Interface edits in a minibinder against a Bacteroidota hydrogenase maturation protease

Target, a hydrogenase maturation protease from Bacteroidota: MKKTLIYGYGNAGRMDDGIGERFVEMMDKWIEEEKIENIFTDCNYQLNIEDAATVSEYDAVVFVDASIVEDVENFRLEKVEPNDATIEFTMHAVSTSYVIDLCKKIYSKTPEAYVLHVRAYEFDFSEEMTPKAVENMLDAFAFLKEFLKKQS

Starting binder, 67 residues: SEREKRERDRRAVERLRILFAGRLEAAGKDKEAARKYKEEMIKVLRENPDLSSKSYKKFKKIVKRLN

The two are predicted to dock like this:
């Protein structure tokens, strides 16, 4: 069985940017209800350079992030390849490809990595997500559960 | 105080991120600089044994793996 991390990130105080945190909450409930032993979660305000250490402990990683790109109608699962393109280490946003590249360089390990992009719309100060973003997140959650069952 | 500990943790983590970025840049290019960055990371960790944020703990693991 693949040891798998679901890593959600974003600011839950900013409406639809709370998708990552809410998704992880749903994953935690599902994991506990089904007594799943190989799937783990992590959640943070943003992706950080030190997360290379976390992802190195897993065979697979699914990052969960809010997306405003119109090409993402509801959600999209995209495979991540290592990439060391220029990144500002002290900025608050580090790419998923860079974290995976660091994992490869430091730990000689390349987890099978994906980003689950969930379509989002509003980012004002509020903990309440838009109804459409909630719908997209629920659809993405149902999809990911089936995806993970096939990967076990 | 708890507020003071959180602030020390935030500053320590920010410092560690800068040092780790320097270590990565120096690796394979400047052995002396790489060694100095690692030593500074170890110093931060040694001077703040009571800090426990998720990021701080991740840096403890990272330092154990750096050559």
């Amino acid at each position: 069985m693949k040891k798998t991390l679901i890593y959600g990130y974003g600011n839950a105080g900013r409406m639809d940017d709370g998708i990552g945190e809410r998704f992880v909450e749903m994953m935690d409930k599902w994991i506990e209800e089904e007594k799943i032993e190989n799937i783990f979660t992590d959640c943070n305000y943003q992706l950080n350079i030190e997360d290379a250490a976390t992802v190195s402990e897993y065979d697979a990683v699914v990052f969960v992030d809010a997306s405003i790109v119109e090409d993402v109608e509801n959600f999209r699962l995209e495979k991540v390849e290592p990439n060391d393109a220029t990144i500002e280490f002290t900025m608050h946003a580090v790419s998923t490809s860079y974290v995976i590249d660091l994992c490869k360089k430091i730990y000689s390990k390349t987890p099978e990595a994906y980003v689950l992009h969930v379509r989002a719309y509003e980012f004002d100060f509020s903990e309440e997500m838009t109804p459409k973003a909630v719908e997209n997140m629920l659809d993405a959650f149902a999809f990911l559960k089936e995806f993970l069952k096939k990967q076990s | 105080s708890e507020r003071e500990k959180r602030e020390r943790d935030r500053r320590a983590v920010e410092r560690l991120r800068i040092l780790f970025a320097g270590r990565l840049e120096a690796a394979g290019k400047d052995k002396e600089a790489a060694r100095k960055y690692k030593e500074e990371m170890i110093k931060v960790l040694r001077e703040n044994p009571d800090l426990s944020s998720k990021s701080y703990k991740k840096f403890k693991k990272i330092v154990k793996r750096l050559n």

The site on the target was mostly helical. Its polar side held the acidic Asp42, Glu50, Asp51 and Glu57, along with Asn48 and Thr54, and its hydrophobic side included Ile49, Ala53, Phe89, Tyr98, Leu102, Ile106 and Tyr107. The binder met this surface with helix 1 (positions 17, 20, 21 and 24) and helix 3 (positions 54, 55, 58, 59, 61, 62 and 65).

All structures were predicted, and every binding outcome was computed from them rather than measured. Each round was built on and compared with the template, the best design up to that point.

Round 1. R17N gave a far poorer predicted binder than the starting design. In helix 1, Arg17 had hydrogen-bonded to the target's Asn48 and formed a salt bridge with Glu50, lying against both. Asparagine is shorter and neutral, so it probably could not replace that charge pairing, although the variant could not be placed reliably on the target.

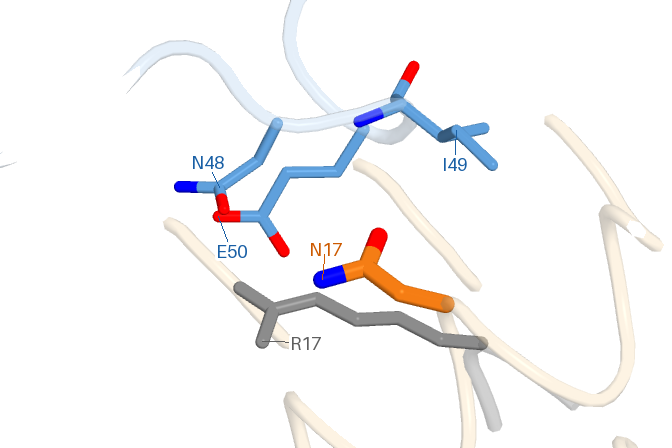
The R17N edit, with the old side chain in gray, the new one in orange, and target residues Asn48, Ile49 and Glu50 in blue. Throughout, dashed lines are the polar contacts of just the one model drawn; the text counts only contacts that most of the models share.

Round 2. K54Y/R65Y was expected to hurt binding. In helix 3, Lys54 had paired with the target's Asp42 and hydrogen-bonded to the backbone of Cys43, while the binder's Arg65 had rested on target Tyr107. The tyrosines removed positive charge near an acidic surface, a plausible cost, but their own contacts were uncertain.

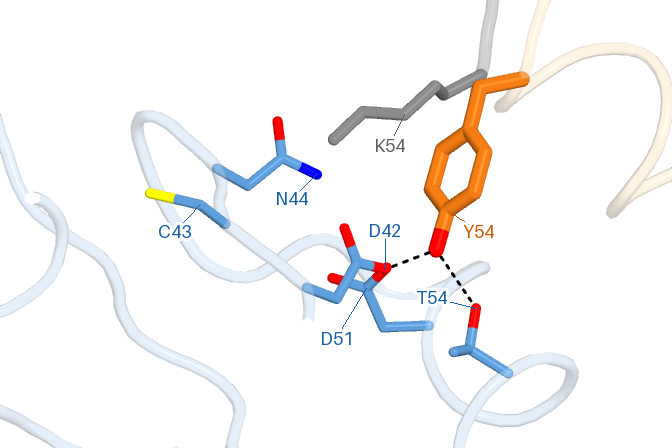
The K54Y edit beside target residues Asp42, Cys43, Asn44, Asp51 and Thr54.

Round 3. K54Y/R65M also made a poorer predicted binder, with no dependable binding geometry. Flexible methionine in place of the binder's Arg65 did not rescue the design. The shared loss of the Lys54 salt bridge to target Asp42 might explain both this round and the previous one, but both variants also lacked Arg65.

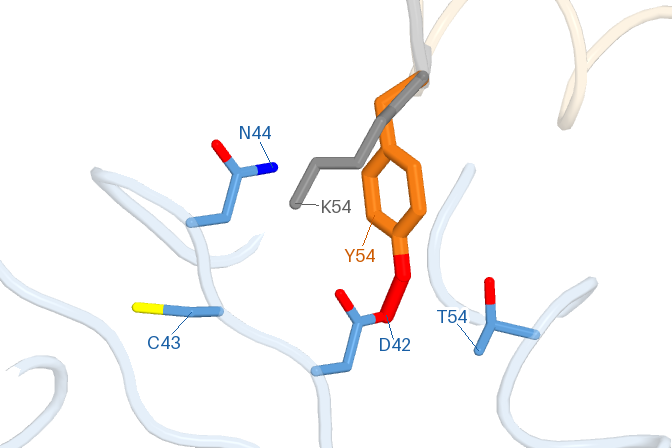
The K54Y edit with target residues Asp42, Cys43, Asn44 and Thr54.

Round 4. R17V/I62E was expected to hurt severely. Valine could not supply the polar bonds that Arg17 had made to target Asn48 and Glu50. The binder's Ile62 had sat against target Glu50 and Ala53, so glutamate there would bring like charges together. Either edit could have been responsible, and the modelled complex was too uncertain to distinguish them.

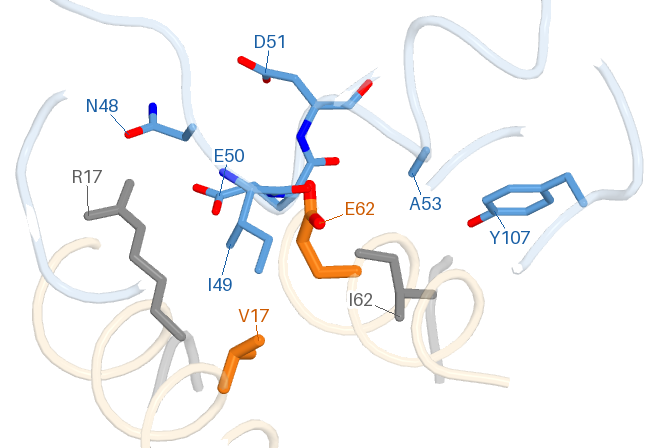
R17V/I62E overlaid on the earlier design's pose, near target residues Asn48, Glu50, Ala53 and Tyr107.

Round 5. With R17S/K58S, the design was a much poorer predicted binder. Lys58 of helix 3 had bridged the target's Asp42 and Asp51, hydrogen-bonded to Thr54 and lain along Glu50. Serine has neither the reach nor the charge of Lys58 or Arg17, so both helices probably lost their hold on the acidic patch. No clear binding mode emerged.

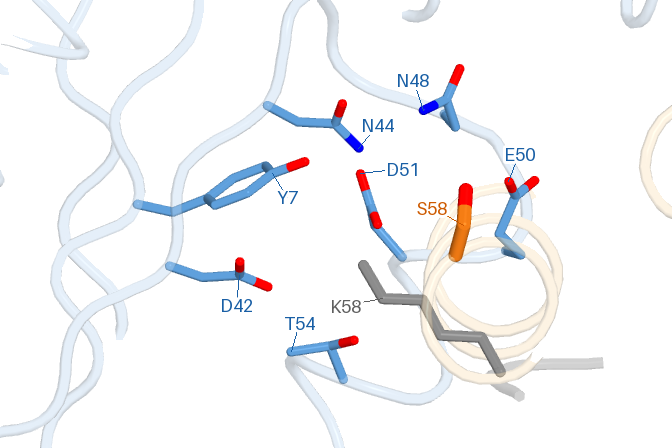
K58S overlaid on the earlier design's pose, among target residues Asp42, Glu50, Asp51 and Thr54.

Round 6. K58R alone was expected to hurt. Arginine kept the positive charge that Lys58 had offered to target Asp42 and Asp51, yet the variant's placement was unreliable. Charge alone therefore seemed insufficient here: the compact amino group of lysine may have fitted among those acids and Thr54 better than a broad, flat guanidinium group.

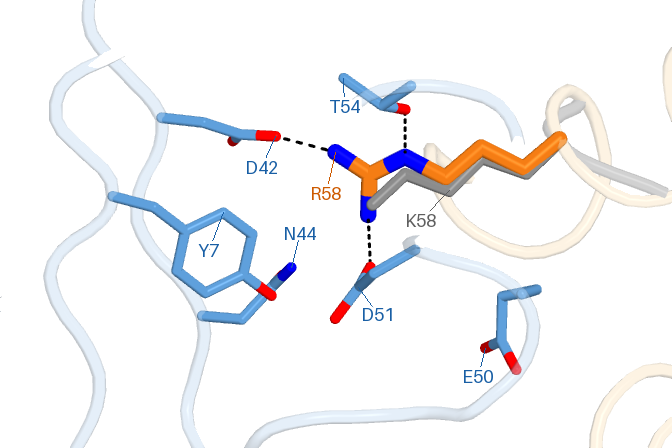
The K58R edit among target residues Asp42, Glu50, Asp51 and Thr54.

Round 7. L24I/K54M produced a far poorer predicted binder. Leu24 of helix 1 had nestled against the target's Leu102 and Ile106, a fit that isoleucine, branching closer to the backbone, might have disturbed. Methionine at binder position 54 also removed the charge that had paired with target Asp42. The new contacts could not be established, nor the two effects separated.

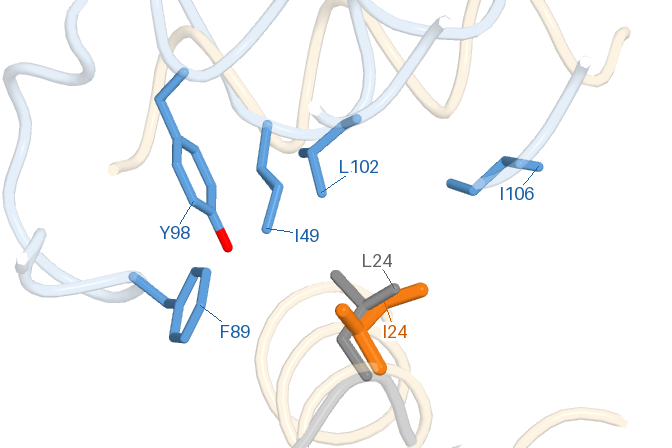
L24I superposed on the earlier design's pose, with target residues Ile49, Phe89, Tyr98, Leu102 and Ile106.

Round 8. F20L was expected to help, and this variant became the template. Phe20 of helix 1 had touched target Ile49 and Ile106, whereas Leu20 touched only Ile49. Elsewhere, the binder's Arg65 gained contact with target Ile106, and its Lys58 lost the salt bridge to Asp42. A smaller aliphatic side chain may have let the helices settle more comfortably, but the contacts alone did not explain the gain.

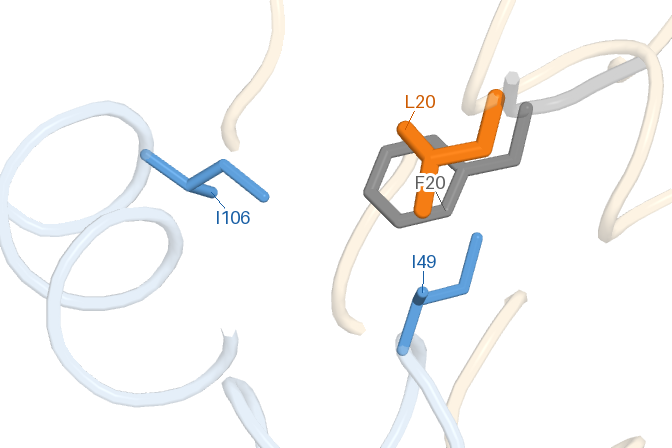
The F20L edit next to target residues Ile49 and Ile106.

Round 9. R17K/R65Y was a far poorer predicted binder than the new template. Lys17 kept the hydrogen bond to target Asn48 and contact with Ile49, but no longer engaged Glu50 despite its positive charge. Tyr65 stayed against target Tyr107 and left Ile106, which the binder's Leu66 now reached. The missing salt bridge suggested that the length and shape of arginine mattered at position 17, although R65Y may have contributed.

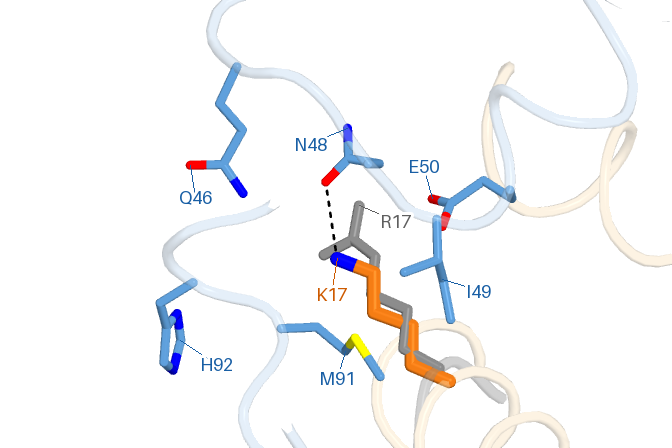
The R17K edit with target residues including Asn48, Ile49 and Glu50.

Round 10. E14H/I62R was expected to hurt greatly. The binder's Glu14 had made no persistent contact with the target, whereas Ile62 had fitted against target Glu50 and Ala53. Arginine might in principle pair with Glu50, but it may have been too long and polar for this space. The variant found no convincing placement, and an effect of His14 could not be excluded.

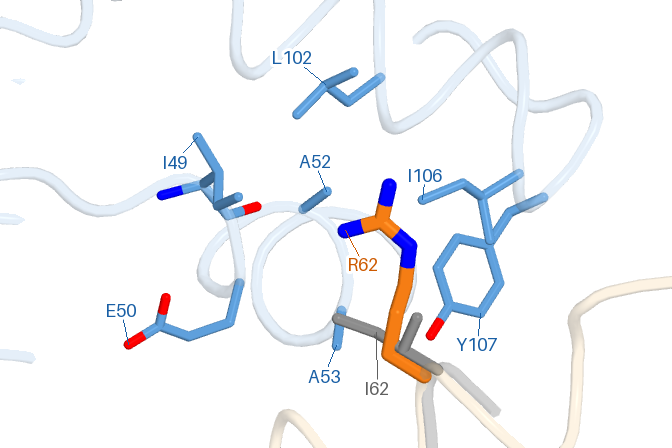
I62R overlaid on the earlier design's pose, near target residues Glu50, Ala53, Ile106 and Tyr107.

Round 11. L20I/K54W yielded a much poorer predicted binder. Isoleucine changed the branching of the side chain that had met target Ile49, and bulky, neutral tryptophan could not keep the Lys54 salt bridge to target Asp42. The result agreed with earlier losses of Lys54, but neither edit was tested alone and the bound arrangement remained unclear.

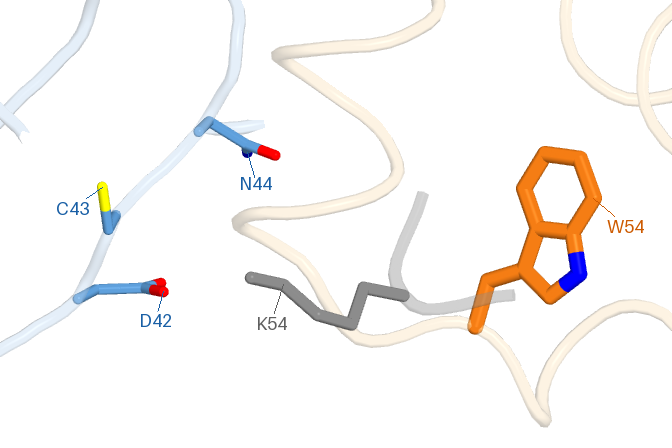
K54W superposed on the earlier design's pose, beside target residues Asp42, Cys43 and Asn44.

Round 12. K54H/R65T was expected to hurt. His54 made no lasting contact where lysine had paired with target Asp42, while Thr65 still touched target Ile106 and Tyr107. The binder's Ala21 also lost contact with target Phe89. Histidine, shorter and mostly uncharged, appeared a weak substitute for lysine, though its share of the decline was not isolated.

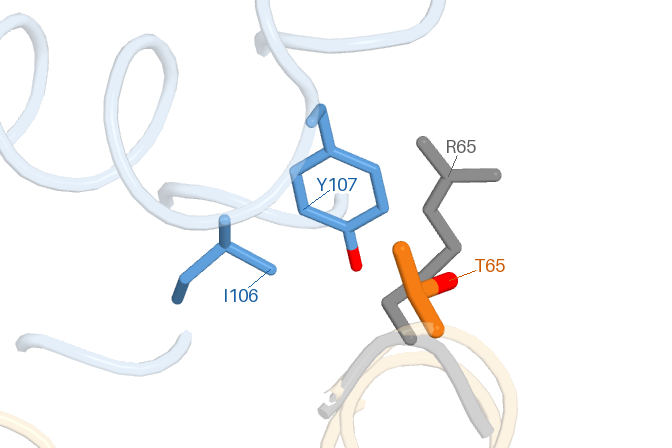
The R65T edit beside target residues Ile106 and Tyr107.

Round 13. E14Q/I62V gave a poorer predicted binder. Gln14, like the glutamate before it, had no regular partner on the target. Val62 stayed against target Glu50 and gained a backbone hydrogen bond with Tyr107, but no longer reached Ala53. The binder's Lys58 also regained its salt bridge to target Asp42. Looser packing by the smaller valine may have outweighed these polar gains.

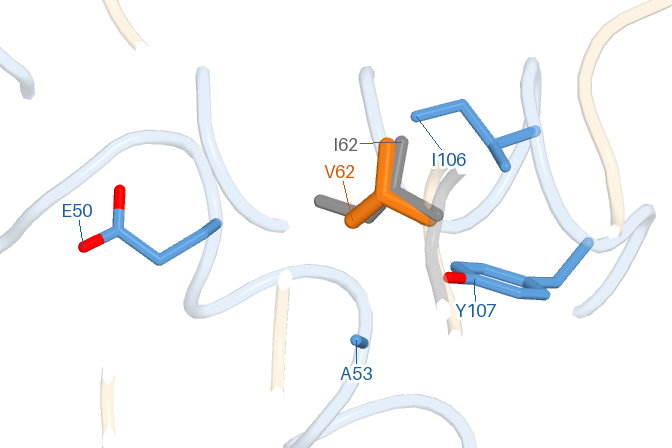
The I62V edit with target residues Glu50, Ala53, Ile106 and Tyr107.

Round 14. L20Y/K61R was expected to hurt. Tyr20 kept contact with target Ile49 and added a hydrogen bond to Tyr107, while Arg61 preserved the salt bridge from helix 3 to target Glu57. The binder's Lys58 and Arg65 gained salt bridges to Asp42 and Glu57, respectively. However, its Leu24 shifted from target Leu102 to Ile49, and its Arg17 and Ser55 lost their respective packing against Ile49 and Glu50. Accommodating an aromatic ring at position 20 may have unsettled the surrounding fit.

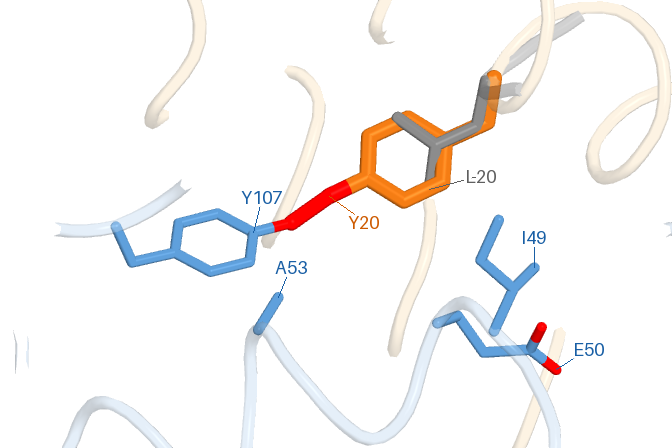
L20Y, with the old binder overlaid on the new pose, near target residues Ile49, Glu50, Ala53 and Tyr107.

Round 15. K58Y/K61R made a far poorer predicted binder. In the template, Lys58 had paired with target Asp51, hydrogen-bonded to Thr54 and lain across Glu50 and Ala53. A rigid, neutral ring probably suited this acidic spot badly. Arg61 could in principle still pair with target Glu57, but the variant's contacts were too uncertain to confirm this.

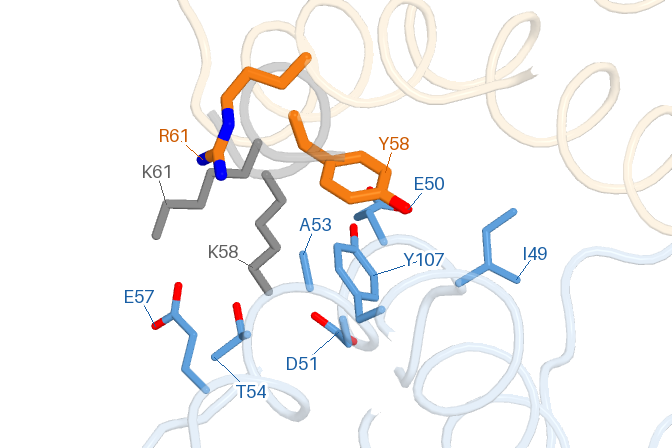
The K58Y/K61R edits with target residues Glu50, Asp51, Ala53, Thr54 and Glu57.

Round 16. K58Q/F59Q was expected to hurt substantially. Glutamine at binder position 58 could offer hydrogen bonds but no salt bridge to target Asp51, and at position 59 it removed the ring that had rested on target Glu50. Helix 3 thus lost charge and hydrophobic bulk together, which may explain why no well-defined complex was predicted.

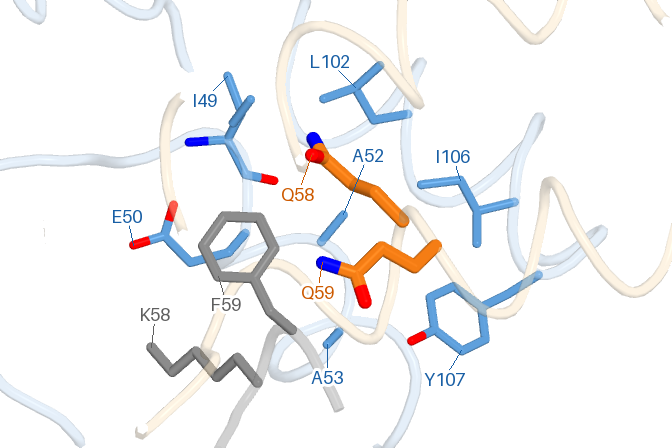
K58Q/F59Q overlaid on the earlier design's pose, near target residues Ile49, Glu50 and Ala53.

Round 17. A21L/R65K was a far better predicted binder and became the template, with Leu20 retained. Ala21 of helix 1 had touched only target Phe89, whereas Leu21 reached Ile49 and Tyr98 as well. Lys65 remained on target Tyr107 but left Ile106, which the binder's Ile62 and Leu66 now contacted. Arg17 stopped lying against target Glu50 but kept the salt bridge. Leucine plausibly filled hydrophobic space that alanine had left open, although the gain could be credited only to the pair of edits.

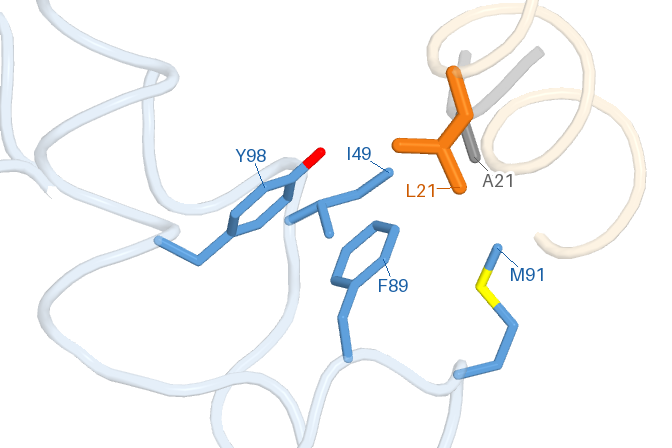
The A21L edit among target residues Ile49, Phe89, Met91 and Tyr98.

Round 18. K61R/I62V was expected to hurt severely relative to this template. Arg61 kept the salt bridge to target Glu57 and added a backbone hydrogen bond with Tyr107, and the binder's Lys58 again paired with Asp42. Val62, however, lost target Ala53 and Ile106, retaining only Glu50. As in round 13, added polar bonds apparently failed to make up for lost hydrophobic packing, though Arg61 may have carried its own cost.

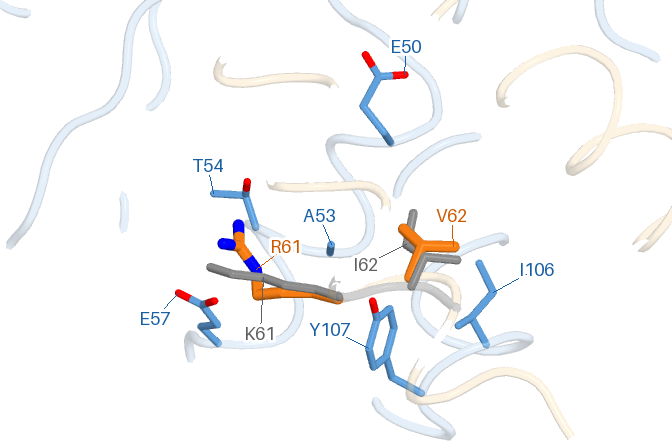
The K61R/I62V edits with target residues Glu50, Ala53, Glu57, Ile106 and Tyr107.

Round 19. R17E/F59Y gave a much poorer predicted binder. Arg17 had bonded to target Asn48 and Glu50 and touched Ile49, so reversing its charge probably turned attraction to Glu50 into repulsion. Tyr59 added a hydroxyl to the ring that had lain against the same glutamate. Its effect was unknown, since the variant could not be positioned with any certainty.

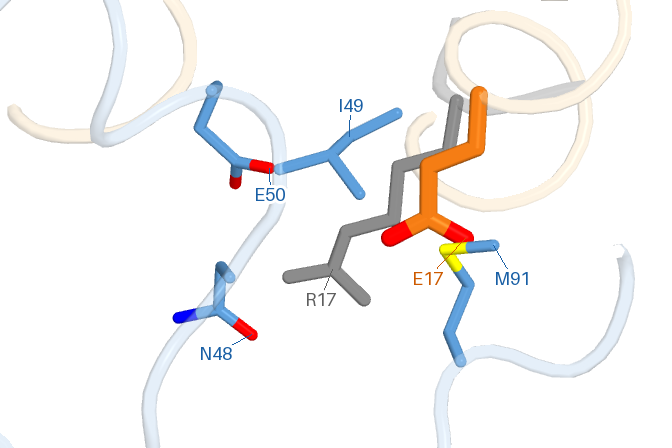
The R17E edit beside target residues Asn48, Ile49, Glu50 and Met91.

The best design overall came from round 17 and carried F20L/A21L/R65K. It was a far better predicted binder than the starting design, and its interface was modelled with confidence.

Final binder: SEREKRERDRRAVERLRILLLGRLEAAGKDKEAARKYKEEMIKVLRENPDLSSKSYKKFKKIVKKLN

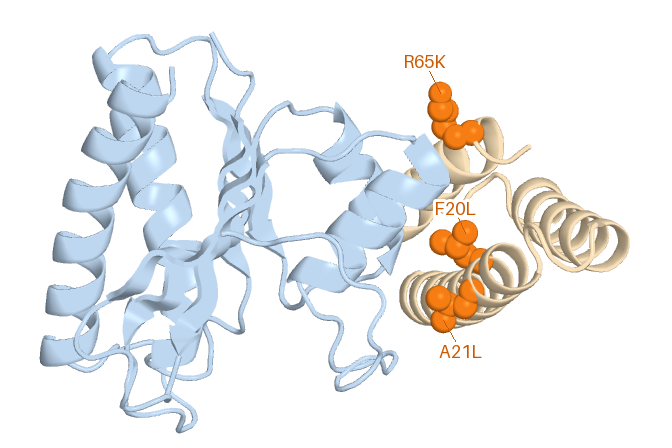
The whole final complex, with the target in pale blue, the binder in pale orange and the side chains that differ from the start as orange spheres.

On the polar side of this target, the predictions favored particular basic side chains: Arg17 for target Asn48 and Glu50, Lys54 for target Asp42 and the Cys43 backbone, Lys58 for target Asp51 and Thr54, and Lys61 for target Glu57. Single edits supported Arg17 and Lys58, whereas the evidence for Lys54 and Lys61 came only from paired edits. The binder's Ser55, never varied, and Phe59 completed the surroundings of target Glu50.

On the hydrophobic side, the predictions favored aliphatic residues of matching size. In the final binder, Leu20 met target Ile49 and Ile106, Leu21 met Ile49, Phe89 and Tyr98, and Leu24 met Leu102. Further along the binder, Ile62 covered target Glu50, Ala53 and Ile106, with Lys65 on Tyr107 and Leu66 on Ile106.

The predictions disfavored designs that replaced Arg17, Lys54 or Lys58, even where the charge was kept, and those with an aromatic ring at position 20 or a smaller or charged residue at position 62. Extra salt bridges and hydrogen bonds appeared in several poorer predicted binders, so they were no guide on their own. What the predictions favored was close hydrophobic packing with the basic anchors left in place.